Mutating a minibinder against a putative autotransporter adhesin

The target was a bacterial protein annotated as a putative autotransporter adhesin with a head GIN domain.

Target sequence: MELVSDTTNKIEIVCGEKLFEDIEIAIKDGILSLDHHLTAKWSRNYSKIILRLHSKPFERINIRKPAKVFNSDVYKGNSFSLIDWGKFSEVDLTLNVEYCLIAMSSDNFGQFKIKGKAVSANLWGWGSANVRADSLITENCEVLHRGMGDVYVKAQNHLKVDMQFTGNIFYSGNPSEITIVQRLGTGNIYKLN

The site was a face of β-strands and their adjoining loops, and the binder, 63 residues long, laid two helices across it.

Starting binder sequence: MTKEEILEEYEERLADIQNEFLEALEEAVEKGFSPSELQELKDIFSKAYNELYDEMVEFERRN

This is the structural model for those sequences.
Amino acid sequence: MELVSDTTNKIEIVCGEKLFEDIEIAIKDGILSLDHHLTAKWSRNYSKIILRLHSKPFERINIRKPAKVFNSDVYKGNSFSLIDWGKFSEVDLTLNVEYCLIAMSSDNFGQFKIKGKAVSANLWGWGSANVRADSLITENCEVLHRGMGDVYVKAQNHLKVDMQFTGNIFYSGNPSEITIVQRLGTGNIYKLN
Amino acid sequence: MTKEEILEEYEERLADIQNEFLEALEEAVEKGFSPSELQELKDIFSKAYNELYDEMVEFERRN
Repeated sequence: MELVSDTTNKIEIVCGEKLFEDIEIAIKDGILSLDHHLTAKWSRNYSKIILRLHSKPFERINIRKPAKVFNSDVYKGNSFSLIDWGKFSEVDLTLNVEYCLIAMSSDNFGQFKIKGKAVSANLWGWGSANVRADSLITENCEVLHRGMGDVYVKAQNHLKVDMQFTGNIFYSGNPSEITIVQRLGTGNIYKLN
Repeated sequence: MTKEEILEEYEERLADIQNEFLEALEEAVEKGFSPSELQELKDIFSKAYNELYDEMVEFERRN
């Protein structure tokens, strides 16, 4: 799903004709929800589904099934949230916000790339998702990491870590404070250059 | 049940808590909860998760 900030207020869907009827999009009270009835095996034999939403920026996104979600323009706003249930989603977003929340399900194997800047960022995840937020310049960053995937972040002031299981956290920036709420399991925290 | 079956049940219960949290988080965001209110919600579920996790670790240690 490509998010396009403009004033046309339309939805473009680019997919095979047979897939079009299996896609469900809901917009309610500023919340965008994307769902479909495709299986992962079935989807491997078709072109990627591209949804272009021409609207004012969405503050809240819920992904119910595997999808590729990206924006063409920097999302600028006070807050942004994305909640992914879609096991194998690909998320590539550029943000300029005060607050962001990225959360994902316990059985998630998705790929998340978050770029731009945020005053406060919260990356709350489980499963084997890989989260690359090292190009998201944050003042304060909290990572809840209870899975096997790798999480990359950049924090300039405060990094707060709550981790369990085998996944690692890699951080950059020069935070003046690092708080380890807990570290259970074998995962480690590594400073990058 | 076997030790392995009991441990699998613990893992399922832990996953259930994580998914219950994600469901509650989605509803809280929809209702416009502030960042501090979302953090309180996370702390409640994290406590429940940690208590169950500690119970599982203790079971494995004894058996």

The strands offered hydrophobic side chains such as Ile83, Leu101 and Trp124, along with charged ones such as Arg60 and Glu142. The loops added Arg64, Trp85, Ser106, Trp126 and Arg146. All structures and binding changes here were computed from modelled interfaces, and none was measured. Each variant was made from, and compared with, the leading design at that point, called the reference.

Variant 1. The mutation was Gln39Val, in the binder's second helix, where the glutamine had hydrogen-bonded to target Glu142. Predicted binding was improved, and this variant became the reference. The valine rested against target Trp124, while binder Lys42 lost its salt bridge to target Asp162. A nonpolar contact with the indole ring was apparently worth more than the polar links given up, perhaps because water competes for those.

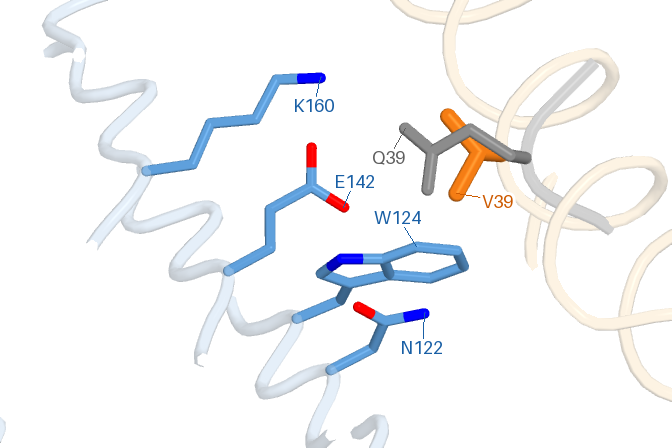
Gln39Val near target Trp124 and Glu142, with the old side chain in gray, the new one in orange and target residues in blue. In every panel, a dashed line is a polar contact in that particular model; some don't hold up in repeat predictions, and the text doesn't count them.

Variant 2. Leu22His altered the first helix, where the leucine nestled among target Ile83, Trp85, Ala103, Met104 and Ser105. Predicted affinity fell sharply, and the reference stood. The binder could no longer be placed reliably on the target, so there were no new contacts to read. A rigid, polar ring probably suited this largely hydrophobic hollow poorly.

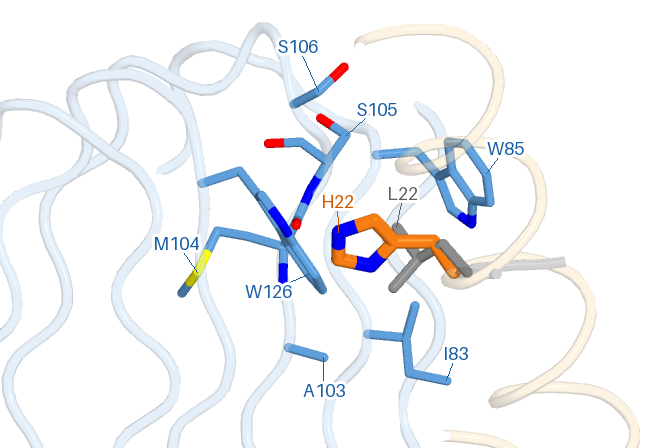
Leu22His overlaid on the reference pose, among target Ile83, Trp85, Ala103 and Met104.

Variant 3. Gln18Lys came together with Tyr53Asp. In the first helix the glutamine had touched target Ser106 and Trp126, and in the second the tyrosine had touched target Gln164. Predicted binding was greatly reduced, and both were dropped. No dependable complex emerged. Either new charge, or the loss of the aromatic ring, could have been responsible.

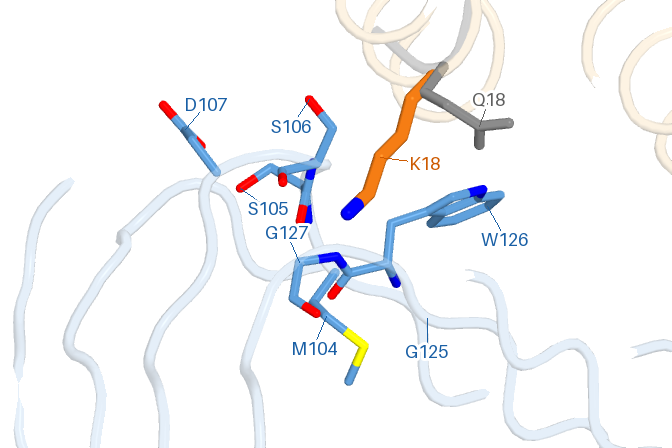
Gln18Lys overlaid on the reference pose, beside target Ser106 and Trp126.

Variant 4. Leu25Phe replaced a first-helix leucine that lay against target Ile83, Leu101 and Trp124. The result was a steep fall in predicted affinity, so the leucine stayed. The binder's position became uncertain. Phenylalanine is hydrophobic too, which suggested a problem of shape: a broad, flat ring may not fit where a branched side chain did.

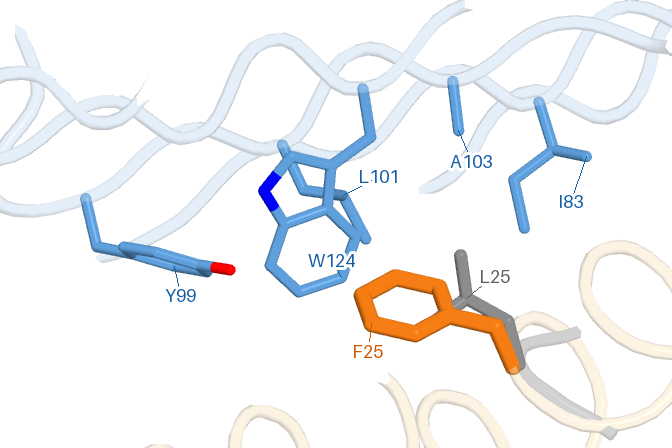
Leu25Phe overlaid on the reference pose, facing target Ile83, Leu101 and Trp124.

Variant 5. Val29Ser lay one turn further along, where the valine touched target Arg60 and also formed a backbone hydrogen bond with it. Predicted binding was much reduced, and the mutation was set aside. The model found no convincing placement. Serine could in principle make the same backbone bond, so the likelier cause was lost nonpolar surface or a less stable helix.

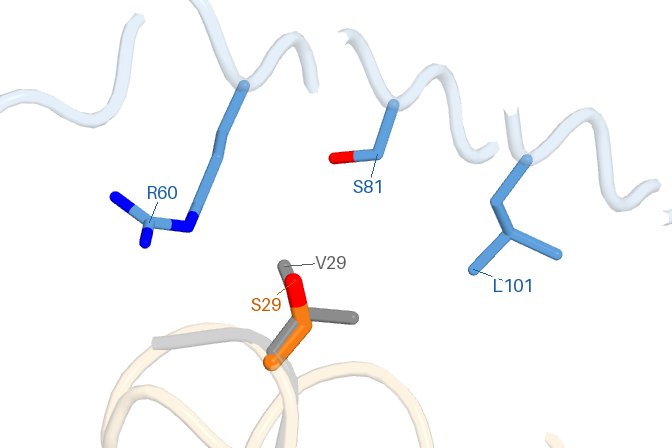
Val29Ser beside target Arg60, Ser81 and Leu101.

Variant 6. Gln18Leu was paired with Leu38Pro. The glutamine had met target Ser106 and Trp126, and the leucine, in the second helix, had leaned on target Tyr99. Predicted affinity fell a long way, leaving the reference in place. The modelled arrangement was too uncertain to interpret. Proline lacks the amide hydrogen that a helix needs and was the natural suspect, although the pair could not be separated.

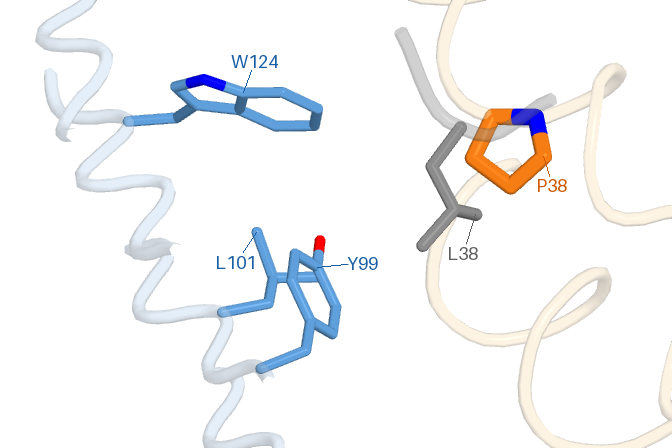
Leu38Pro overlaid on the reference pose, near target Tyr99, Leu101 and Trp124.

Variant 7. Leu22Phe and Leu25Ala enlarged one binder leucine and shrank the other. The first had occupied the hollow by target Trp85 and Ala103, and the second had covered target Ile83, Leu101 and Trp124. Predicted binding was severely reduced, and neither mutation was kept. No trustworthy structure resulted. Extra bulk on one helical turn apparently could not make up for a gap on the next, and may itself have caused crowding.

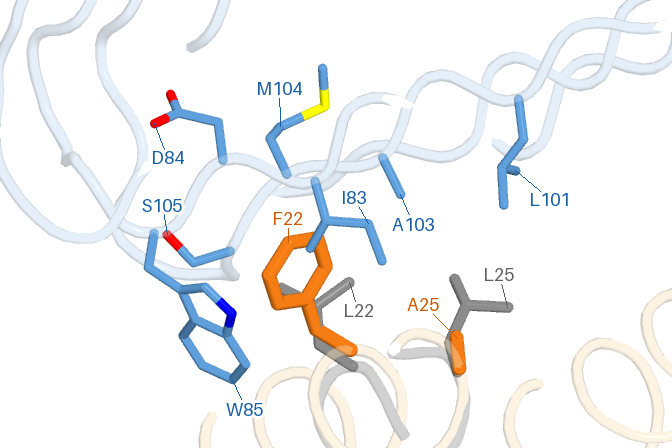
Leu22Phe and Leu25Ala overlaid on the reference pose, with target Ile83, Trp85, Leu101 and Ala103.

Variant 8. Leu22Glu, in the same hollow by target Ile83 and Trp85, was combined with Tyr53His, where the tyrosine had touched target Gln164. Predicted affinity fell heavily, and the reference was retained. The binder had no well-defined position. Burying a carboxylate among nonpolar groups is costly and would explain this, though the histidine may have contributed.

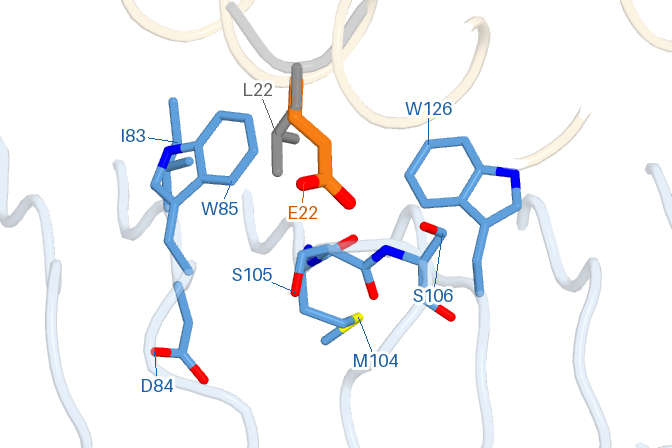
Leu22Glu overlaid on the reference pose, among target Ile83, Trp85 and Met104.

Variant 9. Gln18Thr and Val29Leu both changed the first helix, at the contacts with target Ser106 and Trp126 and with target Arg60, respectively. Predicted affinity rose, and both passed into the new reference. The threonine kept its neighbours and added a hydrogen bond to target Ser106. The leucine preserved the backbone bond to target Arg60 and reached target Ser81 and Leu101. Elsewhere, binder Tyr49 gained contact with target Trp126, and binder Glu26 lost a hydrogen bond to target Asn62. The added polar bond, the longer hydrophobic reach, or both could have produced the gain.

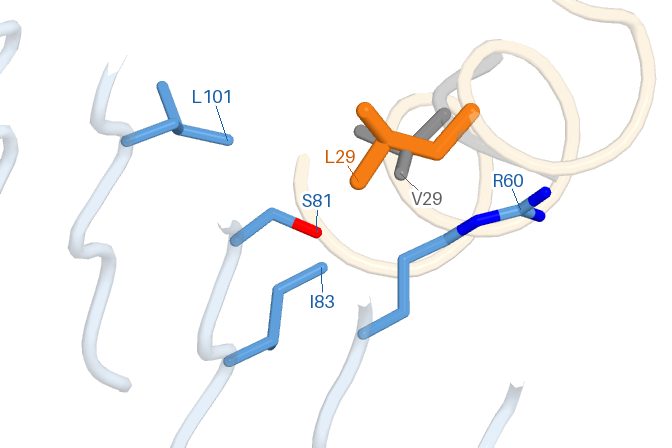
Val29Leu with target Arg60, Ser81, Ile83 and Leu101.

Variant 10. Thr18Asp came with Leu22Pro. The threonine had hydrogen-bonded to target Ser106, and the leucine now lay against target Trp85 and Ser105. Predicted binding was strongly reduced, and the pair was discarded. The aspartate formed a salt bridge with target Arg146 and a hydrogen bond with target Trp126, but the proline touched only Trp85. Binder Asn19 and Glu26 lost nonpolar contact with that residue, as did binder Val39 with target Trp124. A proline within the helix plausibly disturbed more than a salt bridge could repay.

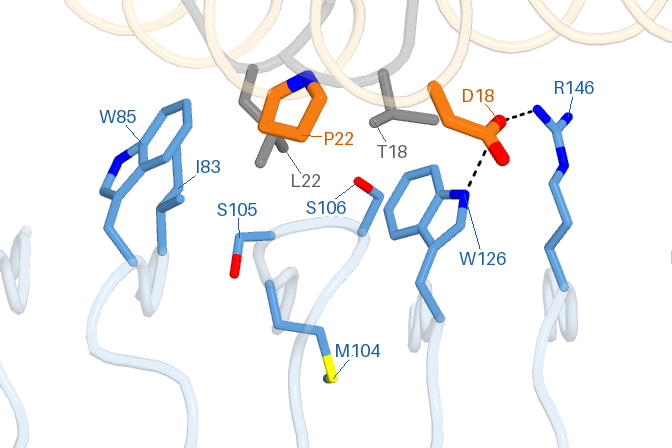
Leu22Pro and Thr18Asp with target Trp85, Ser106, Trp126 and Arg146.

Variant 11. Leu29Tyr and Tyr53Leu exchanged residue types between the helices. The leucine had touched target Ser81 and Leu101, and the tyrosine target Gln164 and Phe165. Predicted affinity fell markedly, so the reference carried on. The complex could not be modelled with confidence. Tyrosine may have been too bulky at position 29, or its ring may have been missed at 53.

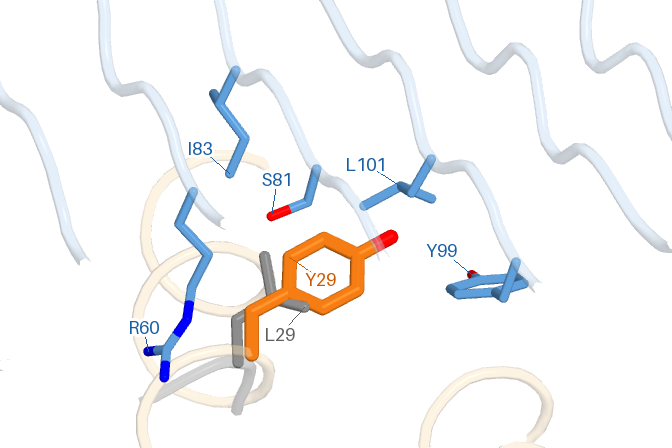
Leu29Tyr overlaid on the reference pose, near target Arg60, Ser81 and Leu101.

Variant 12. Thr18Trp was joined by Asn50Asp. The threonine had sat against target Ser106 and Trp126, while the asparagine, in the second helix, had hydrogen-bonded to target Arg146 and Gln182. Predicted binding was improved, making this the reference. The tryptophan spread over target Ser105, Ser106, Trp124, Gly125, Trp126, Leu144 and Arg146, and hydrogen-bonded to the backbone of target Met104. The aspartate made a salt bridge with target Arg146 and hydrogen bonds to target Gln164 and Gln182, despite the like charge of nearby target Asp162. Binder Asn19 also gained hydrogen bonds to target Ser106. Both fuller packing and charge pairing could have helped.

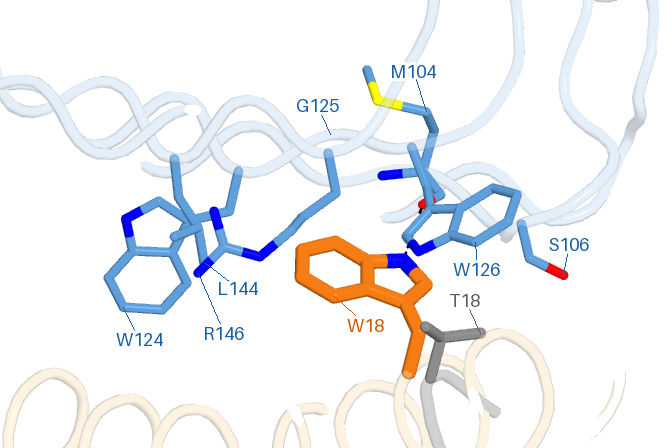
Thr18Trp among target Met104, Trp124, Trp126, Leu144 and Arg146.

Variant 13. Leu25Gln and Glu30Leu were made together in the first helix. The leucine had covered target Ile83, Leu101 and Trp124, whereas the glutamate only grazed target Ile31 and Arg60. A large fall in predicted affinity followed, and neither was adopted. No reliable binding geometry was found. An amide on the hydrophobic patch seemed a likelier cause than the peripheral change.

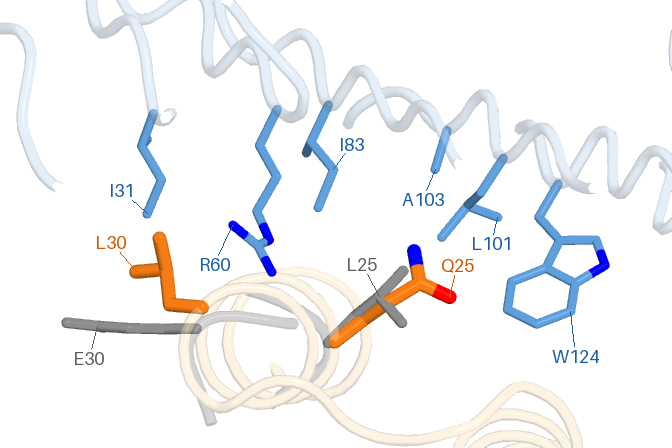
Leu25Gln and Glu30Leu overlaid on the reference pose, with target Ile31, Arg60, Ile83, Leu101 and Trp124.

Variant 14. Leu25Phe, facing that same patch, was combined with Lys42Met in the second helix. The lysine had lain along target Trp124 and Leu144 and formed a salt bridge with target Glu142, close to the like-charged target Lys160. Predicted binding was drastically reduced, and the reference held. The binder's placement was again unresolved. Leu25Phe alone had done the same in variant 4, so little could be learned about the methionine.

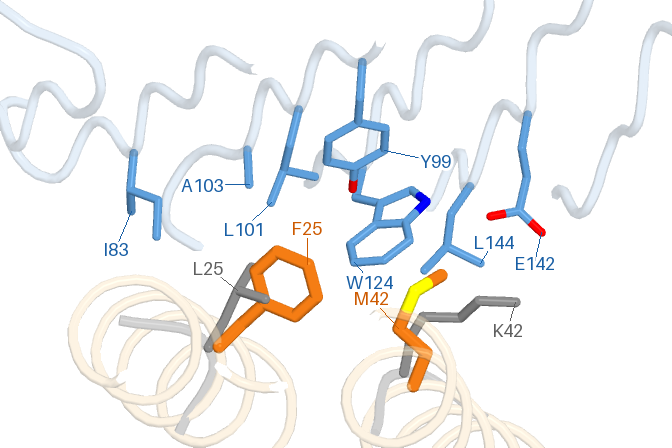
Leu25Phe and Lys42Met overlaid on the reference pose, with target Ile83, Leu101, Trp124, Glu142 and Leu144.

Variant 15. Trp18Asn replaced the binder ring that stretched from target Met104 and Ser106 to Leu144 and Arg146. Predicted affinity fell, and the tryptophan was kept. The asparagine still touched target Ser105, Ser106 and Trp126 and bonded to the Ser106 backbone, but it fell short of target Trp124, Leu144 and Arg146. Binder Asn19 lost its hydrogen bonds to target Ser106. This single mutation suggested that the indole's broad coverage mattered in itself.

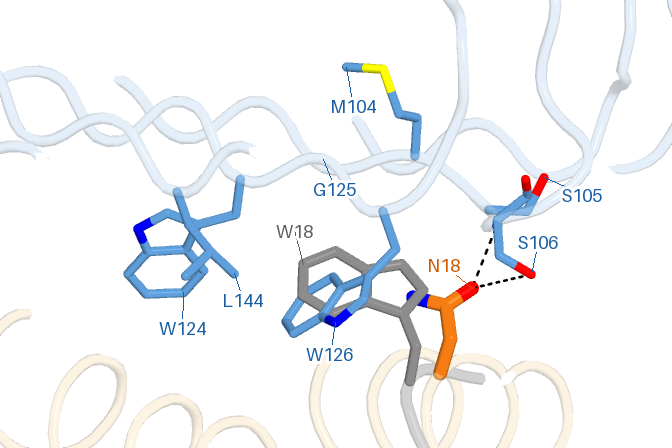
Trp18Asn with target Met104, Ser106, Trp124, Trp126 and Leu144.

Variant 16. Glu26Met changed a first-helix glutamate that touched target Asn62 and Ile83, hydrogen-bonded to target Trp85 and formed a salt bridge with target Arg64. Predicted binding was reduced, so the glutamate remained. Methionine contacted target Ile31, Asn62 and Ile83 but made neither polar link, and binder Leu29 slipped off target Leu101. Here, extra nonpolar contact seemed a poor exchange for a well-partnered charge.

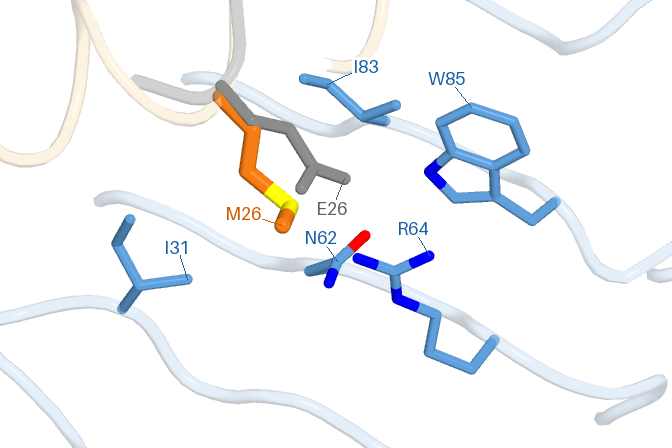
Glu26Met with target Ile31, Asn62, Arg64, Ile83 and Trp85.

The best design overall was variant 12, which differed from the start by Gln18Trp, Val29Leu, Gln39Val and Asn50Asp. Its predicted binding was greatly improved over the starting design, and its interface was modelled with confidence.

Final binder sequence: MTKEEILEEYEERLADIWNEFLEALEEALEKGFSPSELVELKDIFSKAYDELYDEMVEFERRN

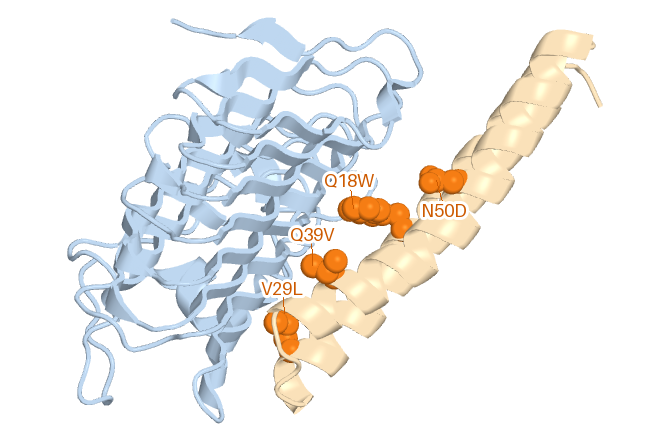
The final complex, with the target in pale blue, the binder in pale orange and the side chains that differ from the start as orange spheres.

So what did this target want? The predictions favored a hydrophobic stripe along the binder's first helix: tryptophan at 18 reaching target Trp124 and Trp126, leucine at 22 beside target Trp85, and leucines at 25 and 29 over target Ile83 and Leu101. On the second helix, they favored valine at 39 against target Trp124.

Around that stripe, they favored charges with partners, most clearly binder Glu26 with target Arg64. Binder Asp50 and Lys42 paired with target Arg146 and Glu142, and binder Leu38 and Tyr53 touched target Tyr99 and Gln164, but none of these, nor Leu29, was introduced or replaced on its own.

The predictions argued against polar or aromatic replacements for the leucines at 22 and 25, serine at 29, a small amide in place of tryptophan at 18, and methionine at 26. Both variants with a helical proline also fared poorly. Size had to suit the spot: a large ring was favored at 18, yet disfavored two turns away at 25.